Side-chain requirements for a nanobody against a Schlafen AlbA-2 domain-containing protein

The site on this Schlafen AlbA-2 domain-containing protein mixes oily and charged groups across a helix and neighbouring loops. A binder must cover leucine and isoleucine without depriving nearby glutamates and lysines of water or polar partners.

Target sequence: MDQKQLLEIIEEGESEGAEFKKSTAQLEKGLRAICAFLNHKGGAVYFGIDNKTLVGQQVSDPTLRSISQKVRQKIKPEITPEITVHGDGREKIIKVAGF

Starting nanobody (VHH): QVQLVESGGGLVQAGGSLRLSCAASGRTSSIFAMGWFRQAQGKEREFVATIKWVKDKTYYTNSVKGRFTISRDDATNTVYLQMNSLKPEDTAIYYCAAMRRAIPSPIFNEGDFDYWGQGTQVTVSS

Folding the sequences together gives this model.
């Protein structure tokens, strides 16, 4: 996903397939949104977006592993989420998708 | 932080043309829109034109429609204002502005813009 596509998603706003969170500090709420998406056609949670602004968050291997572990632990039946990082510099976001 | 640098202002006779440029630098990857405002001596700053980064949607104040064209270059993060058929009433300091917050409707309020340039003088002589 390129930067223009990300900005378009942010401008369109939250939907039945997209949820925004400021950071992975809200991971538990993000996982609840993924569960709701899985009851329909799936979707994604984007971490690093606040009030329609791309604010970014820190991204590290421990953070990505923690997300993967929490998804497998909390979402039943177990899924293999798509976890991707987008953006650059200080404005990186984490996308967690389930279908 | 975003820095905006305007250029291309100057003195021109009525009926003439000028092209203003605004180069954005710094944290530009999250800019949703850029635009131009102007302030004539003794008047409040007013909206001129805006371009959204998504879908290149453009908006103009009524007094410049058909004469001014806003455009952008993604590769250089630069916005242009082509000003044709200039009138003495277009004399003003022209300010470039940028916003980081996604607003789905037309952007006319200066309060929605987070970053401002220093301004460039445009003087149209009769």
């Amino acid at each position: 996903m390129d930067q223009k596509q990300l900005l378009e998603i942010i401008e369109e706003g939250e939907s039945e397939g997209a949820e925004f969170k400021k950071s992975t500090a809200q991971l538990e709420k993000g996982l609840r949104a993924i569960c709701a998406f899985l009851n329909h056609k799936g979707g994604a949670v984007y971490f690093g977006i606040d009030n329609k602004t791309l604010v970014g968050q820190q991204v590290s291997d421990p953070t990505l592993r923690s997300i993967s572990q929490k998804v497998r632990q909390k979402i039943k039946p177990e899924i293999t989420p798509e976890i991707t990082v987008h953006g650059d510099g200080r404005e990186k976001i984490i996308k967690v998708a389930g279908f | 932080q975003v820095q905006l640098v305007e250029s291309g202002g100057g003195l021109v006779q009525a009926g003439g043309s000028l092209r203003l440029s605004c180069a954005a630098s710094g944290r530009t990857s999250s800019i949703f829109a850029m635009g131009w405002f102007r302030q004539a001596q003794g008047k409040e700053r007013e909206f001129v034109a805006t371009i959204k980064w998504v879908k290149d949607k453009t908006y103009y104040t009524n007094s410049v429609k058909g004469r001014f064209t806003i455009s952008r270059d993604d590769a250089t993060n630069t916005v242009y204002l082509q000003m044709n058929s200039l009138k003495p009433e277009d004399t003003a300091i022209y300010y470039c502005a940028a916003m980081r917050r996604a607003i789905p409707s037309p952007i006319f309020n200066e309060g929605d813009f987070d970053y401002w340039g220093q301004g460039t003088q445009v003087t149209v002589s009769s």

Every structure and binding effect described here is computed rather than measured. Numbering is sequential along each chain and follows no antibody scheme. Each mutant derives from the template, the best design so far, and its mutations carry forward only where stated.

The binder is altered by Ser30 to Gly in CDR1, where serine rests against target Leu54 and hydrogen-bonds to Glu91. Its predicted grip is thereby greatly tightened, and this mutant becomes the template. Gly30 only grazes Leu54, so the gain may reflect less crowding or greater backbone freedom.

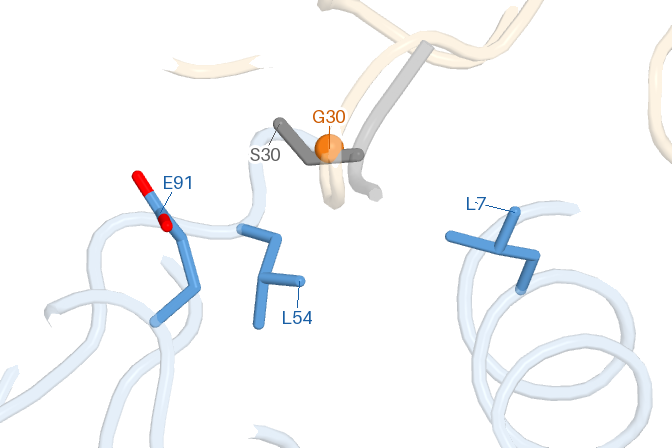
Ser30 to Gly, with the old side chain gray, the new residue orange, and target Leu7, Leu54 and Glu91 blue. Dashes in these pictures mark polar contacts in a single prediction; some don't hold up in repeat predictions, and the text doesn't count them.

Binder Ser29 hydrogen-bonds to target Gln3 and Glu91, while Gly30 skims Leu54. When Ser29 to Phe and Gly30 to Tyr are introduced, the modelled complex is much weaker. Phe29 meets target Gln3, Leu6 and Gly87, and Tyr30 covers Leu54, but binder Arg100 loses its salt bridge to Glu91. The added bulk may displace neighbouring contacts.

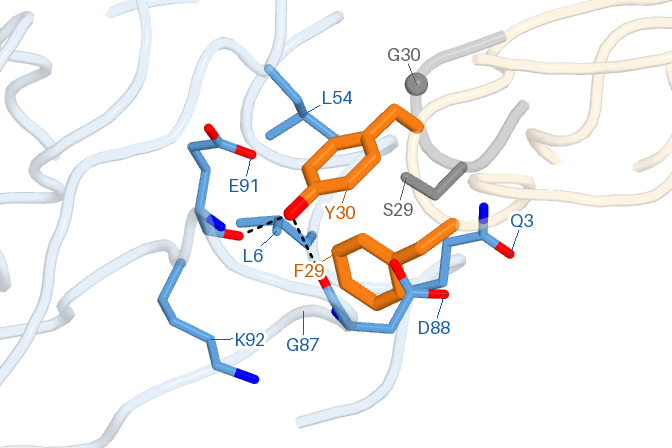
Ser29 to Phe and Gly30 to Tyr, with target Gln3, Leu6, Leu54, Gly87 and Glu91.

Binder Phe32 lies against target Leu7 and Ile10, and Ala102 in CDR3 against target Glu11 and Lys52. Together, Phe32 to Leu and Ala102 to Gln greatly weaken predicted binding. No reliable pose emerges, and neither mutation can be singled out.

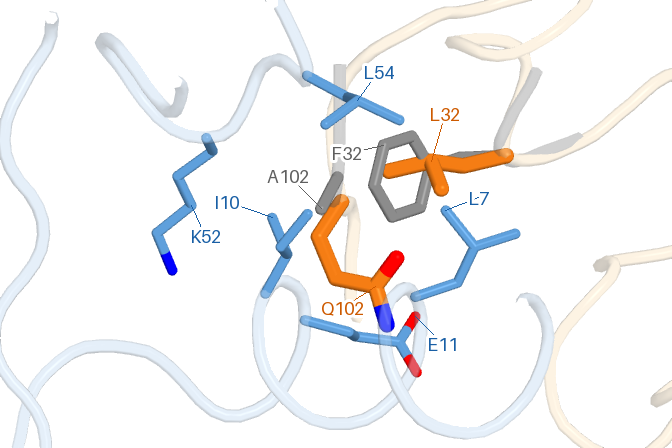
Phe32 to Leu and Ala102 to Gln, overlaid on the template pose beside target Leu7, Ile10, Glu11 and Lys52.

The binder is altered by Phe32 to Trp, enlarging the ring on target Leu7 and Ile10. Its computed grip is thereby greatly loosened. The mutant cannot be placed with confidence, perhaps because the indole exceeds the available space.

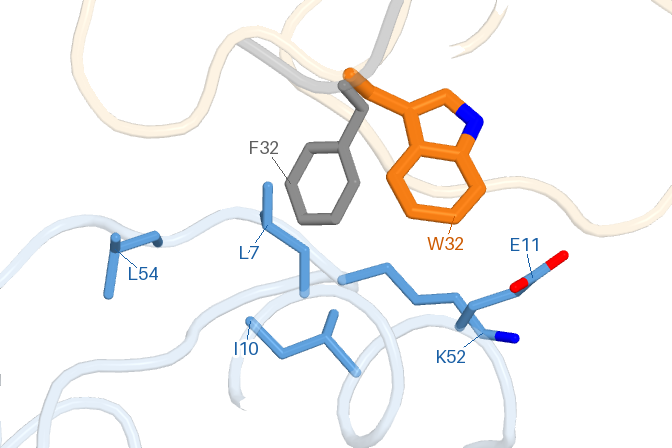
Phe32 to Trp, with target Leu7, Ile10 and Leu54.

Binder Ile31 brushes target Leu7, while Phe32 covers Leu7 and Ile10. When Ile31 to Val and Phe32 to Leu are introduced, the predicted complex is weaker. Val31 remains peripheral, Leu32 misses Ile10, and binder Asp74 loses its salt bridge to target Lys4. Poorer coverage of the helix is a plausible cause, though neither mutation is isolated.

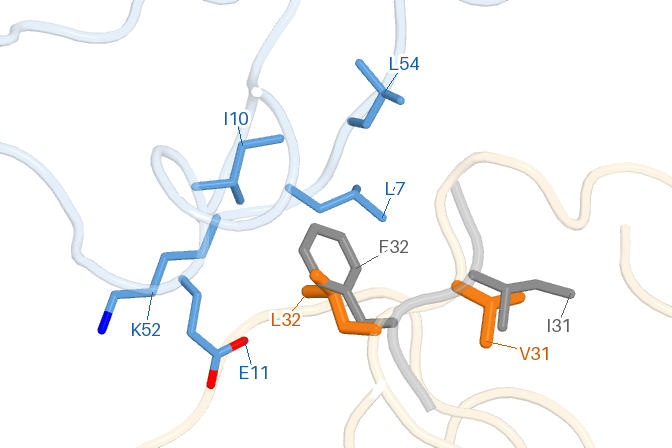
Ile31 to Val and Phe32 to Leu, near target Leu7 and Ile10.

Binder Val54 in CDR2 contacts target Leu7, Glu8 and Glu11, and Arg101 in CDR3 contacts target Lys52. Pairing Val54 to Thr with Arg101 to Lys leaves predicted binding about as it is. Those contacts persist, and Thr54 adds a hydrogen bond to Glu11, possibly offset by loss of the salt bridge between binder Asp74 and target Lys4.

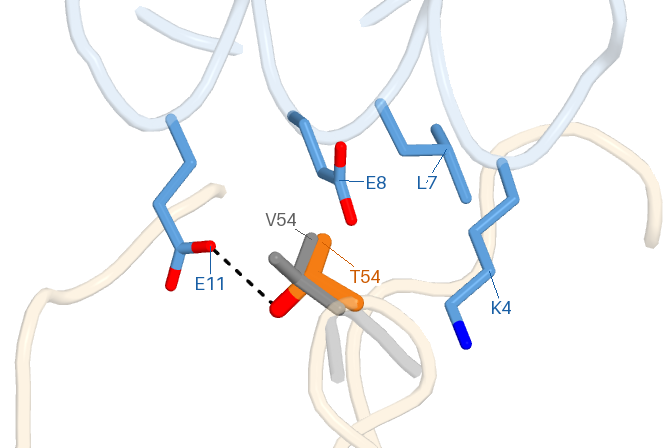
Val54 to Thr, with target Lys4, Leu7, Glu8 and Glu11.

The binder is altered by Phe32 to Trp, over target Leu7 and Ile10, and by Pro104 to Glu, where CDR3 grazes target Glu11 and Lys52. Its expected grip is thereby greatly loosened. No dependable pose is found. Tryptophan alone has a similar effect, so the glutamate's contribution is unknown.

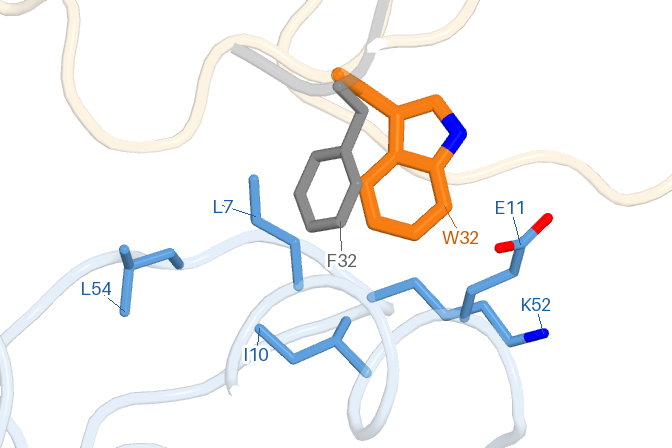
Phe32 to Trp, beside target Leu7, Ile10, Glu11 and Lys52.

Binder Pro104 lies just within reach of target Glu11 and Lys52. When Pro104 to Arg is introduced, the modelled complex is about as tight as before. Arginine only skims these residues and target Glu12, and without a salt bridge its charge probably adds little.

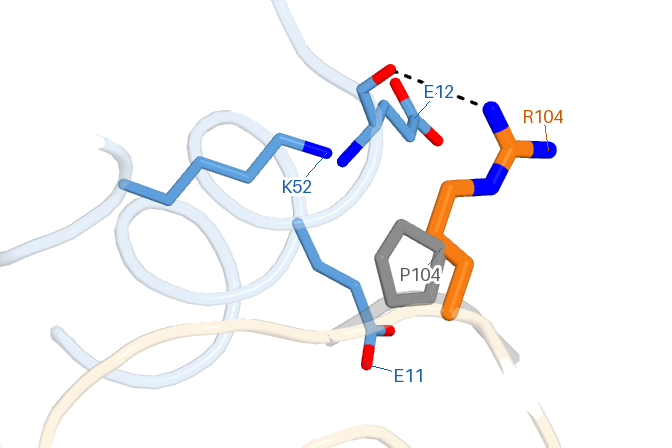
Pro104 to Arg, with target Glu11, Glu12 and Lys52.

At the light contact with target Leu54, Gly30 to Asn in the binder greatly weakens predicted binding. The pose is too uncertain to read contacts from, but the result suggests that even a modest side chain is poorly accommodated here.

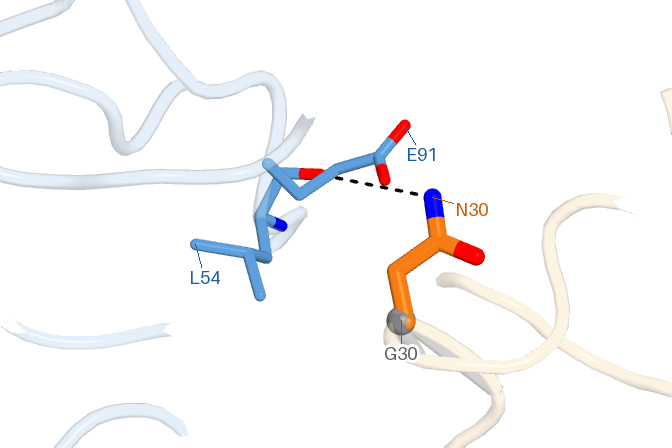
Gly30 to Asn, with target Leu54 and Glu91.

The binder is altered by Ala102 to Ile, where alanine nestles against target Glu11 and Lys52 and shares a backbone hydrogen bond with the latter. Its computed grip is thereby greatly loosened. No trustworthy placement results, possibly because the branched side chain holds the backbones apart.

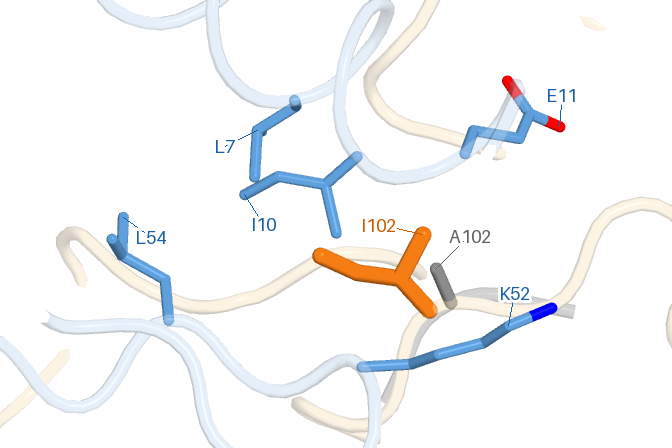
Ala102 to Ile, with target Ile10, Glu11 and Lys52.

Binder Trp53 in CDR2 rests on target Leu7, and Pro104 brushes target Glu11 and Lys52. When Trp53 to Val and Pro104 to Lys are introduced, the predicted complex is tighter, and both enter the template. Val53 contacts target Lys4 and Leu7, while Lys104 lies against Glu11 and forms a salt bridge with Glu12. Binder Gly30 gains a backbone hydrogen bond to target Glu91, and binder Lys55 a salt bridge to Glu8. Better fit and charge pairing may both contribute, but the credit cannot be divided.

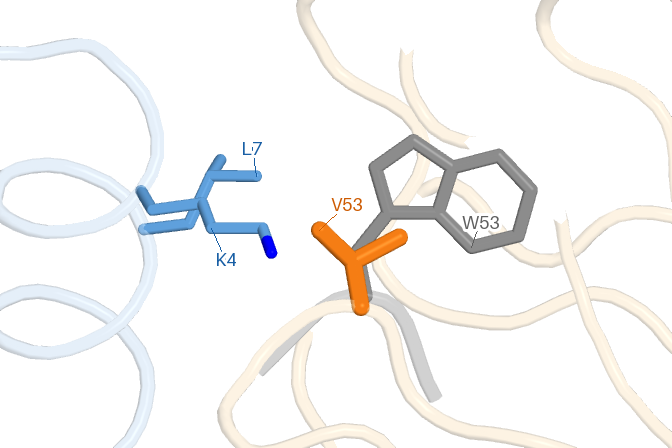
Trp53 to Val, with target Lys4 and Leu7.

At the contact with target Lys52, Arg101 to Trp in the binder leaves computed binding essentially as it is. Tryptophan leans on the same lysine, suggesting that this contact needs no particular charge.

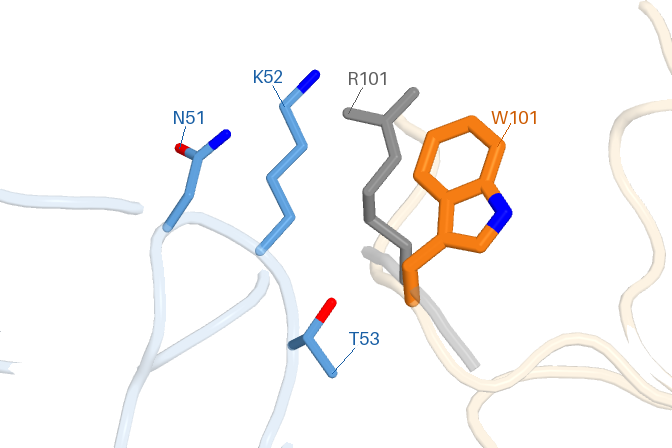
Arg101 to Trp, with target Asn51, Lys52 and Thr53.

The binder is altered by Gly30 to Arg, where the glycine backbone hydrogen-bonds to target Glu91. Its predicted grip is thereby loosened. Arg30 presses against target Leu54 and Glu91, while binder Arg100 loses its hydrogen bond to the former and salt bridge to the latter. The new arginine appears to displace the existing one.

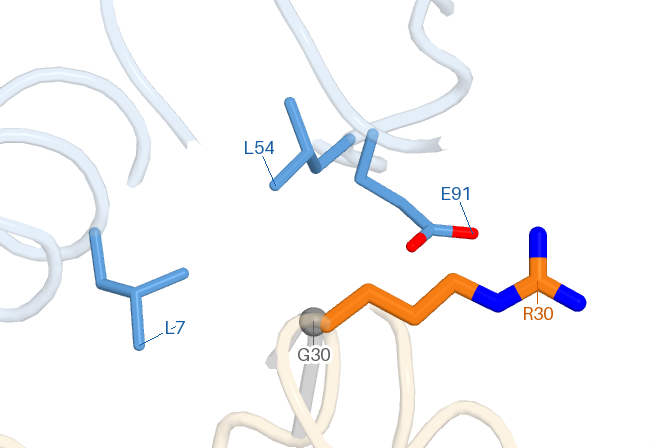
Gly30 to Arg, with target Leu7, Leu54 and Glu91.

Binder Phe32 still covers target Leu7 and Ile10. When Phe32 to Trp is introduced into this template, the modelled complex is much weaker. Tryptophan keeps Leu7 but trades Ile10 for Glu11, and binder Gly30 loses its hydrogen bond to target Glu91. The larger ring probably cannot seat as phenylalanine does.

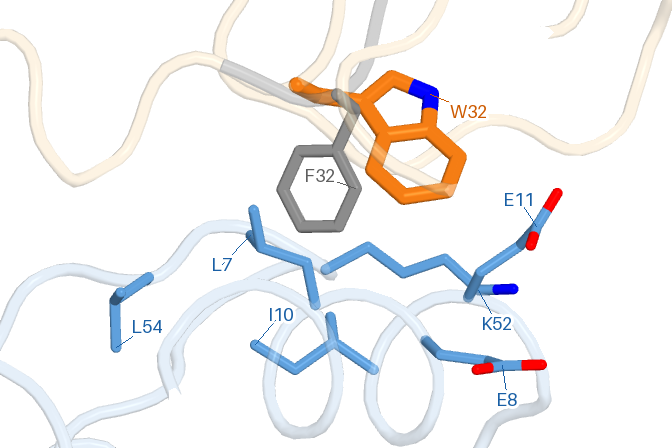
Phe32 to Trp, with target Leu7, Glu8, Ile10 and Glu11.

At a CDR1 salt bridge with target Glu91, Arg27 to Lys in the binder leaves expected binding about as it is. Lysine gives up the bridge and lies against the like-charged target Arg90, while binder Ser29 gains a hydrogen bond to target Asp88. The bridge may matter little, or the new bond may compensate.

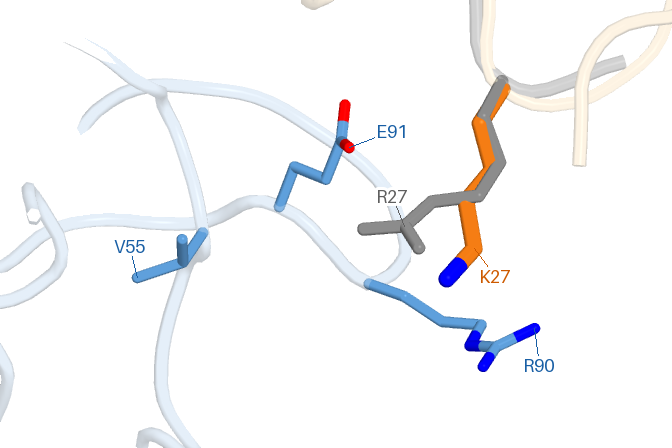
Arg27 to Lys, with target Val55, Arg90 and Glu91.

The binder is altered by Asp56 to Glu in CDR2, where aspartate scarcely reaches target Lys4. Its computed grip is kept much as it was. Glutamate makes the same marginal contact with the same charge, which probably explains the result.

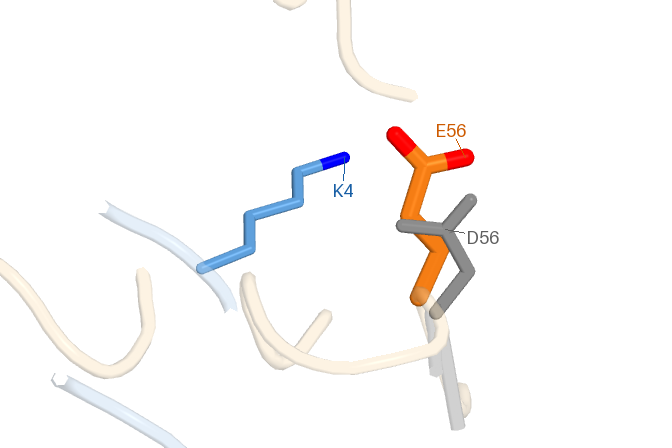
Asp56 to Glu, with target Lys4.

Binder Ser29 hydrogen-bonds to target Gln3 and Glu91. When Ser29 to Tyr is introduced, the predicted complex is tighter, and this mutant becomes the template. Tyr29 hydrogen-bonds to both partners and spreads across target Gln3, Leu54, Gly87, Asp88 and Glu91, which likely outweighs the loss of binder Arg27's salt bridge. Since a ring fits here, the earlier Phe29 and Tyr30 mutant probably suffers mainly from losing Gly30.

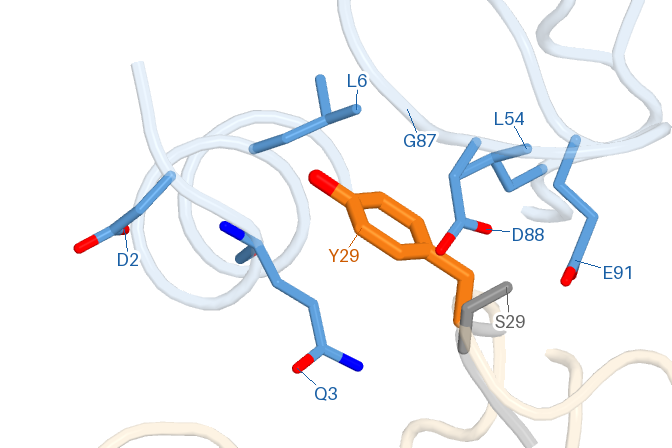
Ser29 to Tyr, with target Gln3, Leu54, Gly87, Asp88 and Glu91.

The best design carries Ser29 to Tyr, Ser30 to Gly, Trp53 to Val and Pro104 to Lys. It is predicted to bind far better than the starting nanobody, through a confidently modelled interface.

Final sequence: QVQLVESGGGLVQAGGSLRLSCAASGRTYGIFAMGWFRQAQGKEREFVATIKVVKDKTYYTNSVKGRFTISRDDATNTVYLQMNSLKPEDTAIYYCAAMRRAIKSPIFNEGDFDYWGQGTQVTVSS

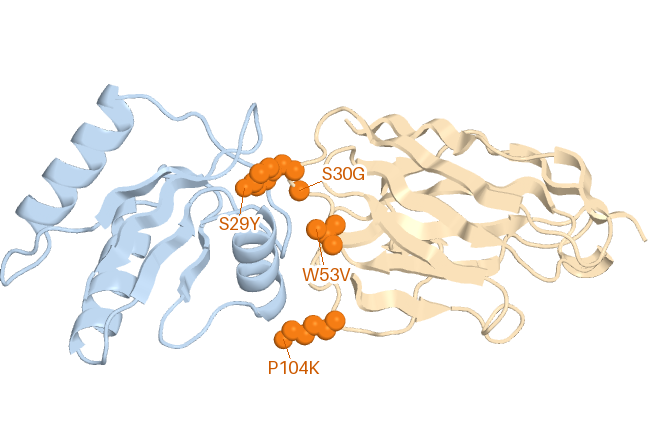
The whole final complex, with the target pale blue, the binder pale orange, and side chains that differ from the start as orange spheres.

The predictions favor an interface built around binder Tyr29, Gly30, Phe32 and Ala102. Position 29 suits a broad aromatic residue that can hydrogen-bond, whereas position 30 does best with no side chain. Phenylalanine at 32 covers target Leu7 and Ile10, and a small residue at 102 allows backbone pairing with target Lys52. Binder Arg100, never itself varied, links target Leu54 and Glu91. Valine at 53 and lysine at 104 are favored as a pair, while binder Lys55 matches target Glu8, and binder Asp56 and Asp74 match target Lys4.

Binder positions 27, 54, 56 and 101 tolerate the replacements tried. The predictions disfavor side chains at 30, bulk at 102, and tryptophan or probably leucine at 32, and they suggest avoiding new contacts that come at the expense of those made by binder Arg100.